Q: The target is dihydroneopterin aldolase from an unclassified Ferrovum, possibly just one domain of it.

Target sequence: MSHYTCTIEDLHATVHLGVHAFEKTGPQDILVNVTLTIPFQAMRKIKQLSDTVDYEPIRDFIQGWSKKEHVELIEHLLHDLVDFCFNDQRVAHVAASIKKTAVFSEVDGVGIGVSTTRSDWQHLQGAREIT

Starting nanobody: DVQLQESGGGLVQAGGSLRLSCAASGSIFRFSSMGWWRQAPGKEREFVARIFINGYTNLADSVKGRFTISIDSAENTLALQMNRLKPEDTAVYYCFARDGRDYWGQGTQVTVSS

This is the structural model for those sequences.
């Protein structure tokens, strides 16, 4: 099945993040990657520039994290990002990752990622409401 | 610990309007998103509207053009303006907020009479 991808690669953002004492003294830099998959038929109705896939709302969402109170778990940021990406009804699959860039000097970053379909994500959301 | 409290529900005639409000036990600007879901008798809870930290909003097709979601900065509340109400809008309306975890209010009843 034909599809388009829309990518944001290595978006820099700042956020108050982490469980360690040294992480709670100030914000830290992260790198965010997002790949959206959109079925080709969902793009058939593009008639003007405003109808194209727009990455700017996703950039603005991630940049808004600098206003958040301290977040202990990086998984929560990732979850919220994927949830926002699926708010565009044309999106069928999201792959996203978040990396902390200053944890170890010998690596470019450490973090987590997810790859999921819309239907799998909806199922997971239901499961999260159960303790 | 977050608590959400809805208000503004009630009985209204078809074609009328209601405004729901949701207050959190702290600043609502901590959340990545907030929104409204509803549940009619014998039905599953369904999405109504959502607003994200970046100001982006999304509404269910069934309420587009009739409902508006917003943040009331002066009151520090999430609001849902419901216009041109129909009997099928009758439901318990739940405030929802997300900040890595999901938080739900206890709900407020909206009843639209014909």
């Amino acid at each position: 099945m034909s599809h388009y991808t829309c990518t944001i690669e290595d978006l820099h953002a700042t956020v108050h993040l982490g469980v360690h004492a040294f992480e709670k003294t100030g914000p830290q830099d992260i790198l965010v990657n997002v790949t959206l998959t959109i079925p080709f038929q969902a793009m058939r109705k593009i008639k003007q520039l405003s109808d194209t896939v727009d990455y700017e709302p996703i950039r603005d969402f991630i940049q808004g994290w600098s206003k958040k109170e301290h977040v202990e778990l990086i998984e929560h940021l990732l979850h919220d990002l994927v949830d926002f990406c699926f708010n565009d009804q044309r999106v069928a699959h999201v792959a996203a990752s978040i990396k902390k860039t200053a944890v170890f000097s010998e690596v470019d970053g450490v973090g987590i990622g997810v790859s999921t379909t819309r239907s799998d994500w909806q199922h997971l959301q239901g499961a999260r409401e159960i303790t | 610990d977050v608590q959400l409290q809805e208000s503004g529900g009630g009985l209204v005639q078809a074609g009328g309007s209601l405004r729901l409000s949701c207050a959190a036990s702290g600043s609502i600007f901590r959340f990545s998103s907030m929104g409204w879901w509803r549940q009619a008798p014998g039905k599953e809870r369904e999405f109504v509207a959502r607003i994200f930290i970046n100001g982006y909003t999304n509404l269910a097709d069934s309420v587009k053009g009739r409902f508006t979601i917003s943040i009331d900065s002066a009151e520090n509340t999430l609001a849902l303006q419901m216009n041109r109400l129909k009997p099928e809008d009758t439901a318990v309306y739940y405030c929802f907020a997300r900040d890595g975890r999901d938080y739900w209010g206890q709900g407020t009843q909206v009843t639209v009479s014909s």

A: All structures and binding effects here are predicted by computation, not measured.

Q: The binder's Asp99, in CDR3 and numbered sequentially along the chain, forms a salt bridge with the target's Lys68 but sits near its like-charged Asp80. If I order Asp99→Tyr, should I expect better or worse binding?

A: Worse; predicted binding drops. The variant has no reliable pose, but the salt bridge may be worth more than relief from the repulsion. The starting design remains the parent, the best so far and the basis for the next round.

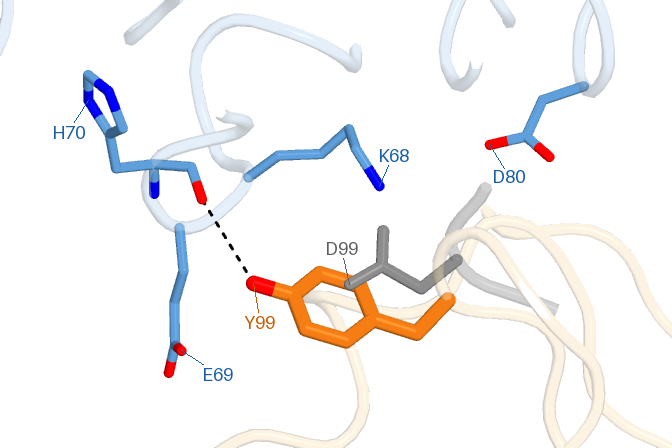
Asp99→Tyr near the target's Lys68 and Asp80, with the old side chain gray, the new one orange and target residues blue. Each close-up shows one of several predicted models, with close polar atoms joined by dashes; only those that persist from model to model count as bonds in the text.

Q: Ser32, in the binder's CDR1, touches the target's Phe61 and Asp80 and hydrogen-bonds to Lys68 and Asp80. Does Ser32→Pro improve recognition?

A: No, predicted recognition worsens, so serine stays. The variant's placement is uncertain. Proline cannot donate a hydrogen bond and restricts the backbone, and either could hurt here.

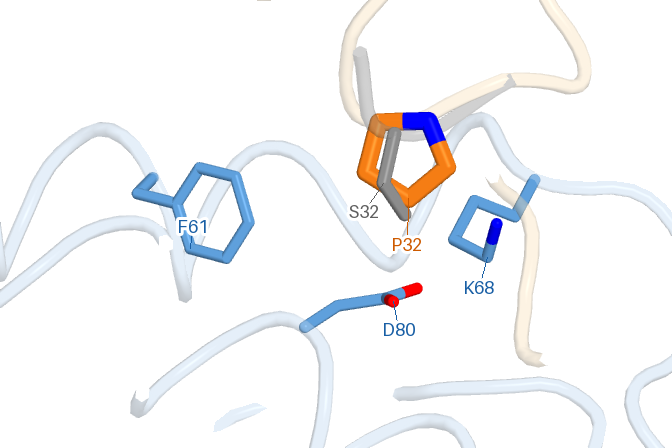
Ser32→Pro, with the variant laid onto the parent's pose beside the target's Phe61, Lys68 and Asp80.

Q: In CDR2, the binder's Ile53 rests against the target's Phe61. Is the binder worse than the parent after Ile53→Tyr?

A: No, it is predicted to bind better and becomes the parent. Tyr53 lies against the target's Phe61, Gly64 and Trp65 and hydrogen-bonds to the backbone of Phe61 and Trp65. The ring probably covers more of this helix while the hydroxyl anchors it, outweighing contacts lost by the binder's Ser32 and Asn54.

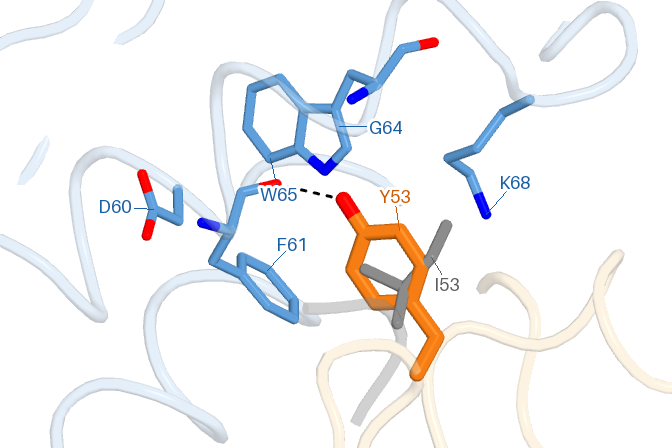
Ile53→Tyr beside the target's Phe61, Gly64 and Trp65.

Q: Gly100, in the binder's CDR3, only grazes the target's His76 and Asp80. What happens to binding with Gly100→Asp?

A: Predicted binding deteriorates sharply, and glycine stays. No dependable pose emerges. Adding a side chain may disturb the loop, and a negative charge near the target's Asp80 could compound that.

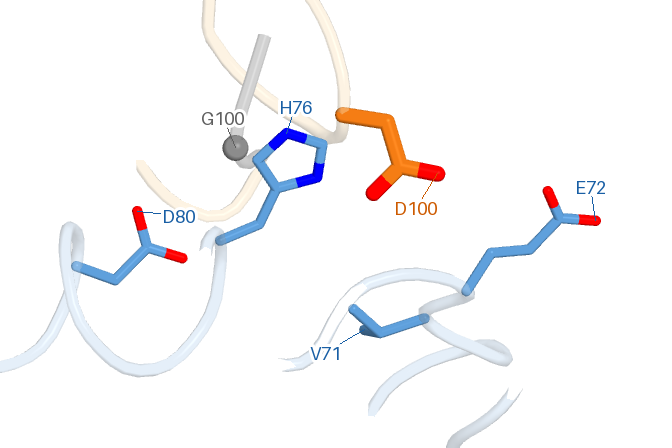
Gly100→Asp near the target's Glu72, His76 and Asp80.

Q: The binder's Tyr53 has those ring contacts and backbone hydrogen bonds along the target's Phe61 to Trp65 stretch. Tell me what Tyr53→Phe does to affinity.

A: It lowers predicted affinity greatly, so tyrosine stays. The variant cannot be placed with confidence. Since only the hydroxyl is removed, its hydrogen bonds are probably central to what tyrosine contributes.

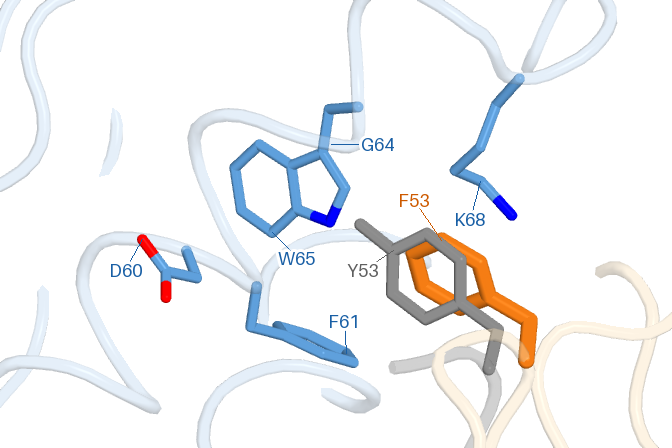
Tyr53→Phe beside the target's Phe61, Gly64 and Trp65.

Q: I'm considering Tyr53→Trp, replacing the same hydrogen-bonding ring. Would that bind better or worse than the parent?

A: Far worse in the prediction, again without a trustworthy pose, and the parent is unchanged. Tryptophan can donate a hydrogen bond, but from a different spot on a bulkier ring, so it presumably cannot stand in for the hydroxyl.

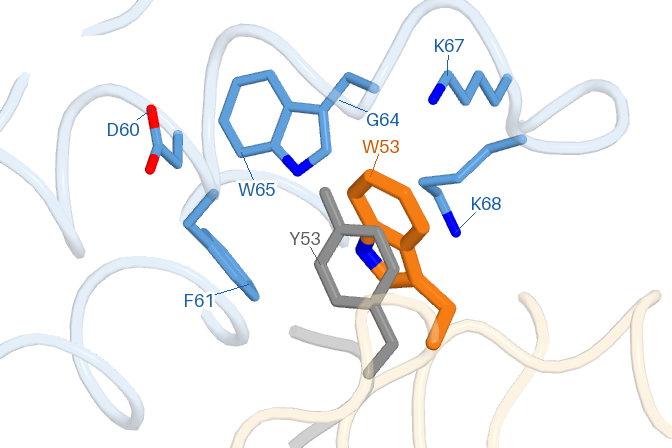
Tyr53→Trp near the target's Phe61, Trp65 and Lys68.

Q: Back at the binder's Gly100, with its faint contact to the target's His76 and Asp80, does Gly100→Val improve recognition?

A: No, predicted recognition worsens greatly, and the mutation is dropped. Valine does meet His76, but the binder's Arg101 loses that residue, and its Arg30 loses a backbone hydrogen bond to the target's Lys68. Valine is uncharged, which suggests that the trouble here goes beyond charge, perhaps to loop shape.

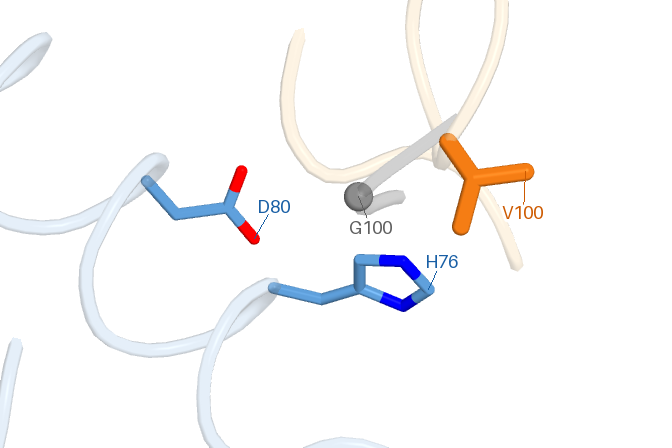
Gly100→Val beside the target's His76 and Asp80.

Q: Next door in CDR3, the binder's Arg101 leans on the target's His76. Does Arg101→Asn make it a worse binder?

A: Yes, it is predicted to bind worse, so arginine stays. Asn101 hardly reaches His76, and the shorter side chain probably gives up useful contact in this parent.

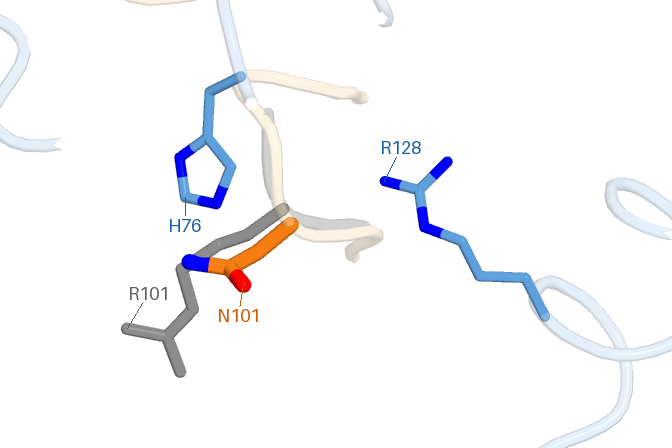
Arg101→Asn near the target's His76 and Arg128.

Q: Arg98, also in the binder's CDR3, forms a salt bridge with the target's Asp83 and a hydrogen bond to Gln125, close to the like-charged Arg128. What happens with Arg98→Tyr?

A: Binding is expected to deteriorate, and the parent stands. Tyr98 settles against the target's His79 and Asp80, but the pose shifts and the binder's Arg30, Asn54 and Arg101 lose contacts. The ring apparently does not repay those losses and the missing salt bridge.

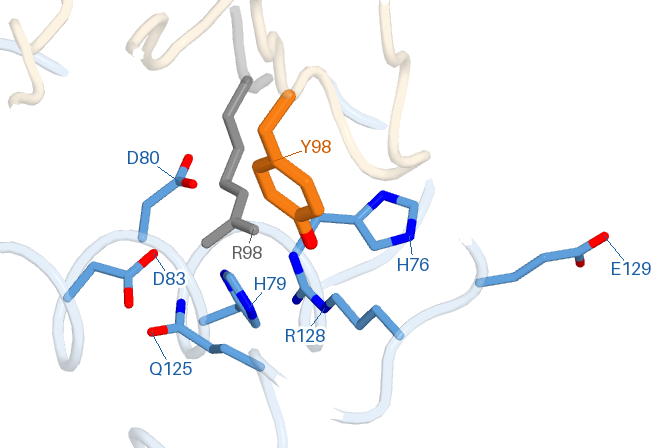
Arg98→Tyr among the target's His79, Asp80, Asp83 and Arg128.

Q: The binder's Phe52, in CDR2, sits against the target's Asp83, Phe84 and Asn87. What does Phe52→Trp do to affinity?

A: It raises predicted affinity, and this variant becomes the parent. Trp52 keeps Asp83 and Phe84 and reaches Phe61 and Asp80, while the binder's Asn58 picks up Asn87 with a hydrogen bond. Arg30, Ser32 and Asn54 on the binder each give up a contact, but the larger ring probably compensates by filling the space between two target helices.

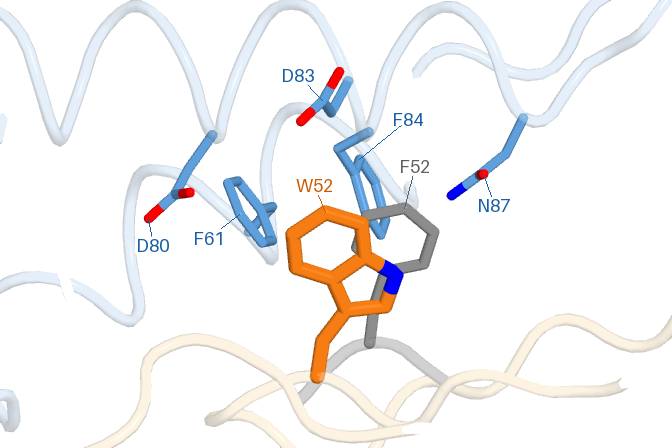
Phe52→Trp among the target's Phe61, Asp80, Asp83, Phe84 and Asn87.

Q: Asp102, in the binder's CDR3, forms a salt bridge with the target's Arg128. If I order Asp102→Ser, is binding better or worse?

A: Worse; predicted binding drops, so aspartate stays. Ser102 merely brushes the target's Glu129. Short and neutral, it leaves Arg128 without that charge partner, which is the likely cost.

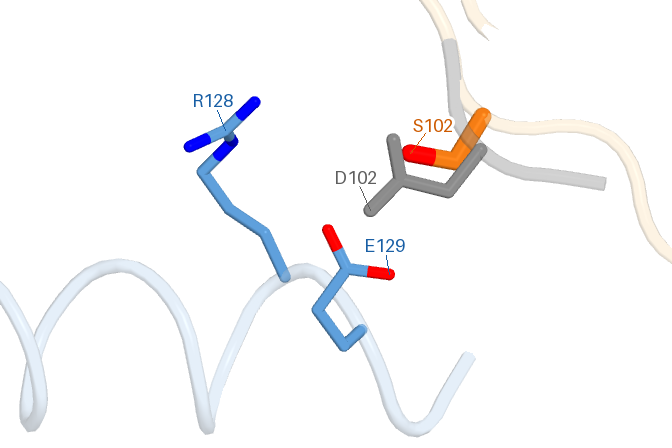
Asp102→Ser near the target's Arg128 and Glu129.

Q: In the Trp52 parent, the binder's Arg98 still pairs with the target's Asp83, near Arg128. Does Arg98→Tyr improve recognition in this setting?

A: No; predicted recognition is about the same, and arginine is retained. Tyr98 contacts the target's His79 and Asp80 and now hydrogen-bonds to His79, while the binder's framework residues Phe96 and Trp104 meet the target's Arg128. These gains may offset the lost salt bridge, so the same mutation can fare differently in different parents.

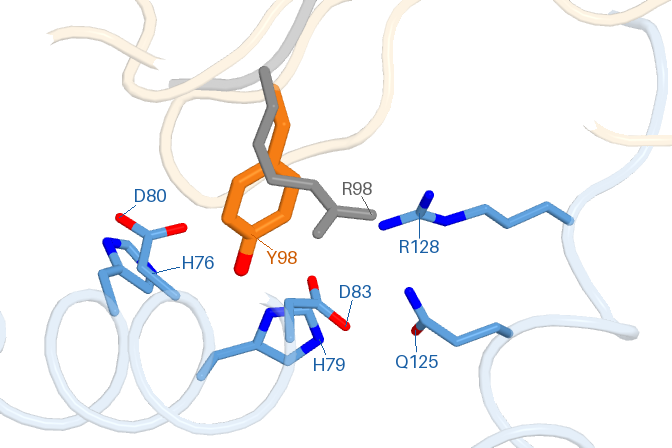
Arg98→Tyr near the target's His79, Asp80, Asp83 and Arg128.

Q: The binder's Asn58, in CDR2, touches and hydrogen-bonds to the target's Asn87. Is binding worse after Asn58→Gly?

A: No, it is predicted to bind about the same, and the parent keeps asparagine. Gly58 scarcely contacts Asn87, but the backbone of the binder's Thr57 takes over the hydrogen bonding, which may explain the tolerance. The binder's Arg98 also switches its salt bridge from the target's Asp83 to Asp80.

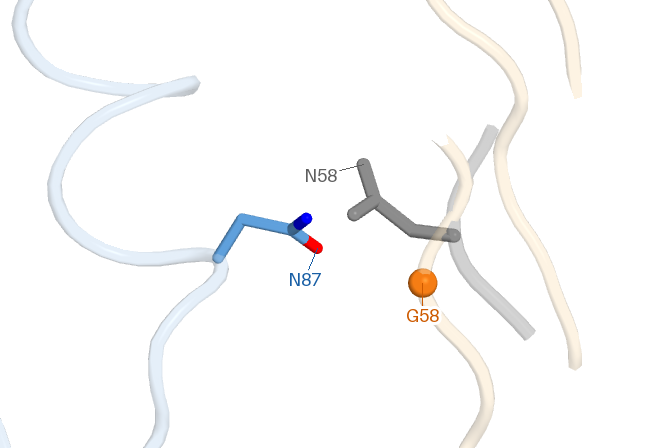
Asn58→Gly beside the target's Asn87.

Q: The binder's Tyr53 now touches the target's Lys68 as well as Phe61, Gly64 and Trp65, with its backbone hydrogen bonds intact. What happens with Tyr53→His?

A: Predicted binding deteriorates sharply, so tyrosine stays. His53 keeps Phe61, including the hydrogen bond, and Gly64, but loses Trp65 and Lys68. A polar ring alone seems insufficient; tyrosine's reach probably matters too.

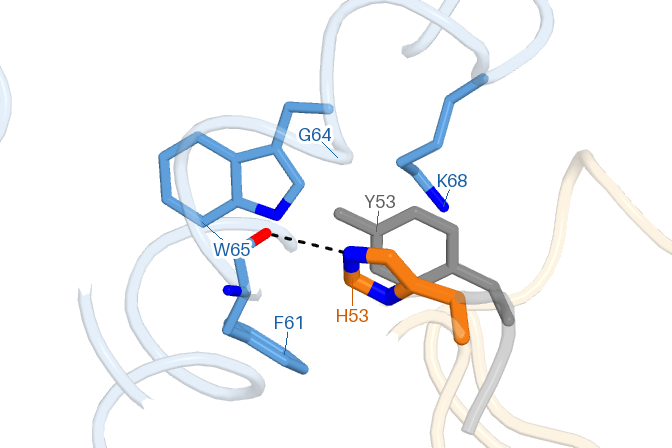
Tyr53→His beside the target's Phe61, Gly64, Trp65 and Lys68.

Q: In this parent, the binder's Arg101 has no steady contact with the target. Tell me what Arg101→Asn does to affinity now.

A: It leaves predicted affinity essentially unchanged and is not carried forward. Asn101 makes no lasting contact either. That fits the idea that the earlier penalty came from losing the target's His76, a contact this parent already lacks.

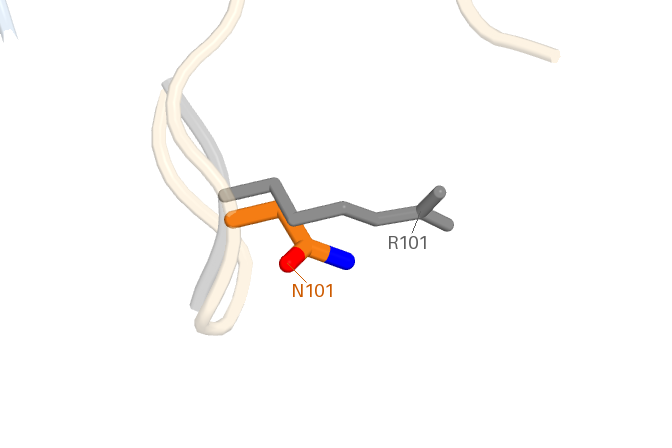
Arg101→Asn, with no target residue close enough to be drawn.

Q: The binder's Gly100 now just skims the target's His76. Would a Gly100→Phe variant bind better or worse than the parent?

A: Worse; predicted binding drops, and glycine stays. Phe100 lies against His76, but the binder's Ser32 loses its hydrogen bond to the target's Asp80, and Trp52 loses Phe61 and Asp80. Making room for the ring may loosen more valuable contacts.

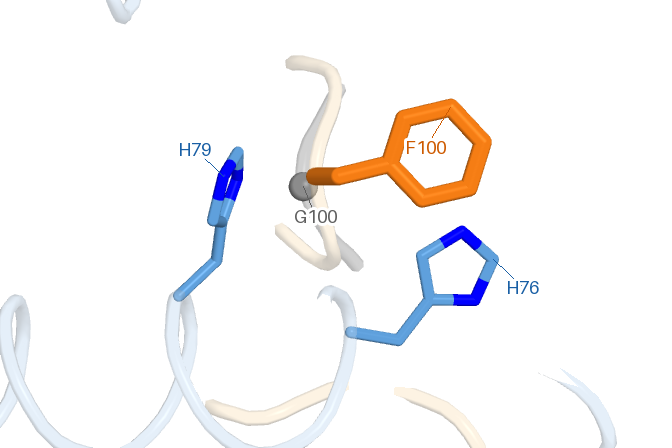
Gly100→Phe near the target's His76 and His79, with the parent laid onto the variant's pose.

Q: At that same glycine, lightly touching the target's His76, does Gly100→Leu improve recognition?

A: No, predicted recognition worsens greatly, and the parent stands. Leu100 contacts the target's His76 and His79, and its backbone hydrogen-bonds to Arg128, yet the binder's Trp52 loses Asp80 and its Asn58 loses some contact with Asn87. Every replacement tried here fares worse, suggesting that the loop needs glycine's small size or flexibility. The contacts do not explain why phenylalanine costs less than leucine or valine.

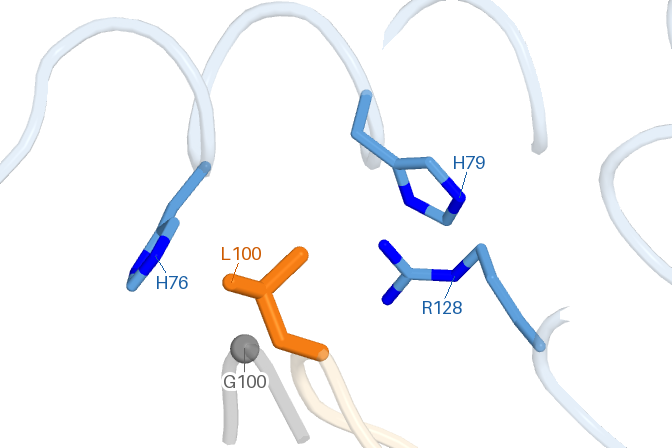
Gly100→Leu near the target's His76, His79 and Arg128.

Q: Which design is best overall?

A: The one carrying Ile53→Tyr and Phe52→Trp. It is predicted to bind far better than the starting design, with moderate confidence in the modelled interface.

Final sequence: DVQLQESGGGLVQAGGSLRLSCAASGSIFRFSSMGWWRQAPGKEREFVARIWYNGYTNLADSVKGRFTISIDSAENTLALQMNRLKPEDTAVYYCFARDGRDYWGQGTQVTVSS

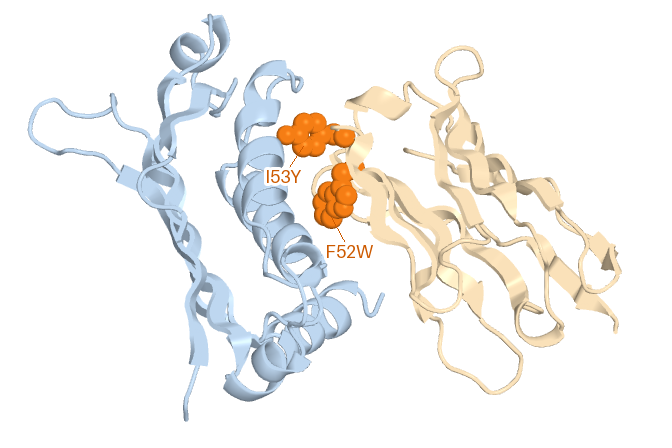
The final complex, with the target pale blue, the binder pale orange and the mutated side chains, Trp52 and Tyr53, as orange spheres.

Q: What does this target want from a binder?

A: The predictions favor aromatic CDR2 side chains against its helices. Binder position 52 suits tryptophan, spanning the target's Phe61, Asp80, Asp83 and Phe84. Position 53 suits tyrosine, whose hydroxyl reaches the backbone of the target's Phe61 and Trp65. The binder's Tyr56, never varied, also contacts the target's Pro57 and Phe84 and hydrogen-bonds to Asp60.

Around that core, the predictions favor polar partners: the binder's Ser32 for the target's Asp80, and its Asp102 for the target's Arg128. Aspartate is also preferred over tyrosine at binder position 99, though that comparison comes only from the starting design. The binder's Arg98 pairs with the target's Asp83, but once Trp52 is present, tyrosine at 98, glycine at 58 and asparagine at 101 are each tolerated.

The predictions argue against phenylalanine, tryptophan or histidine at binder position 53, proline at 32, and removing the charge at 102. They also favor leaving Gly100 alone, since even side chains that add contacts there weaken the modelled binding.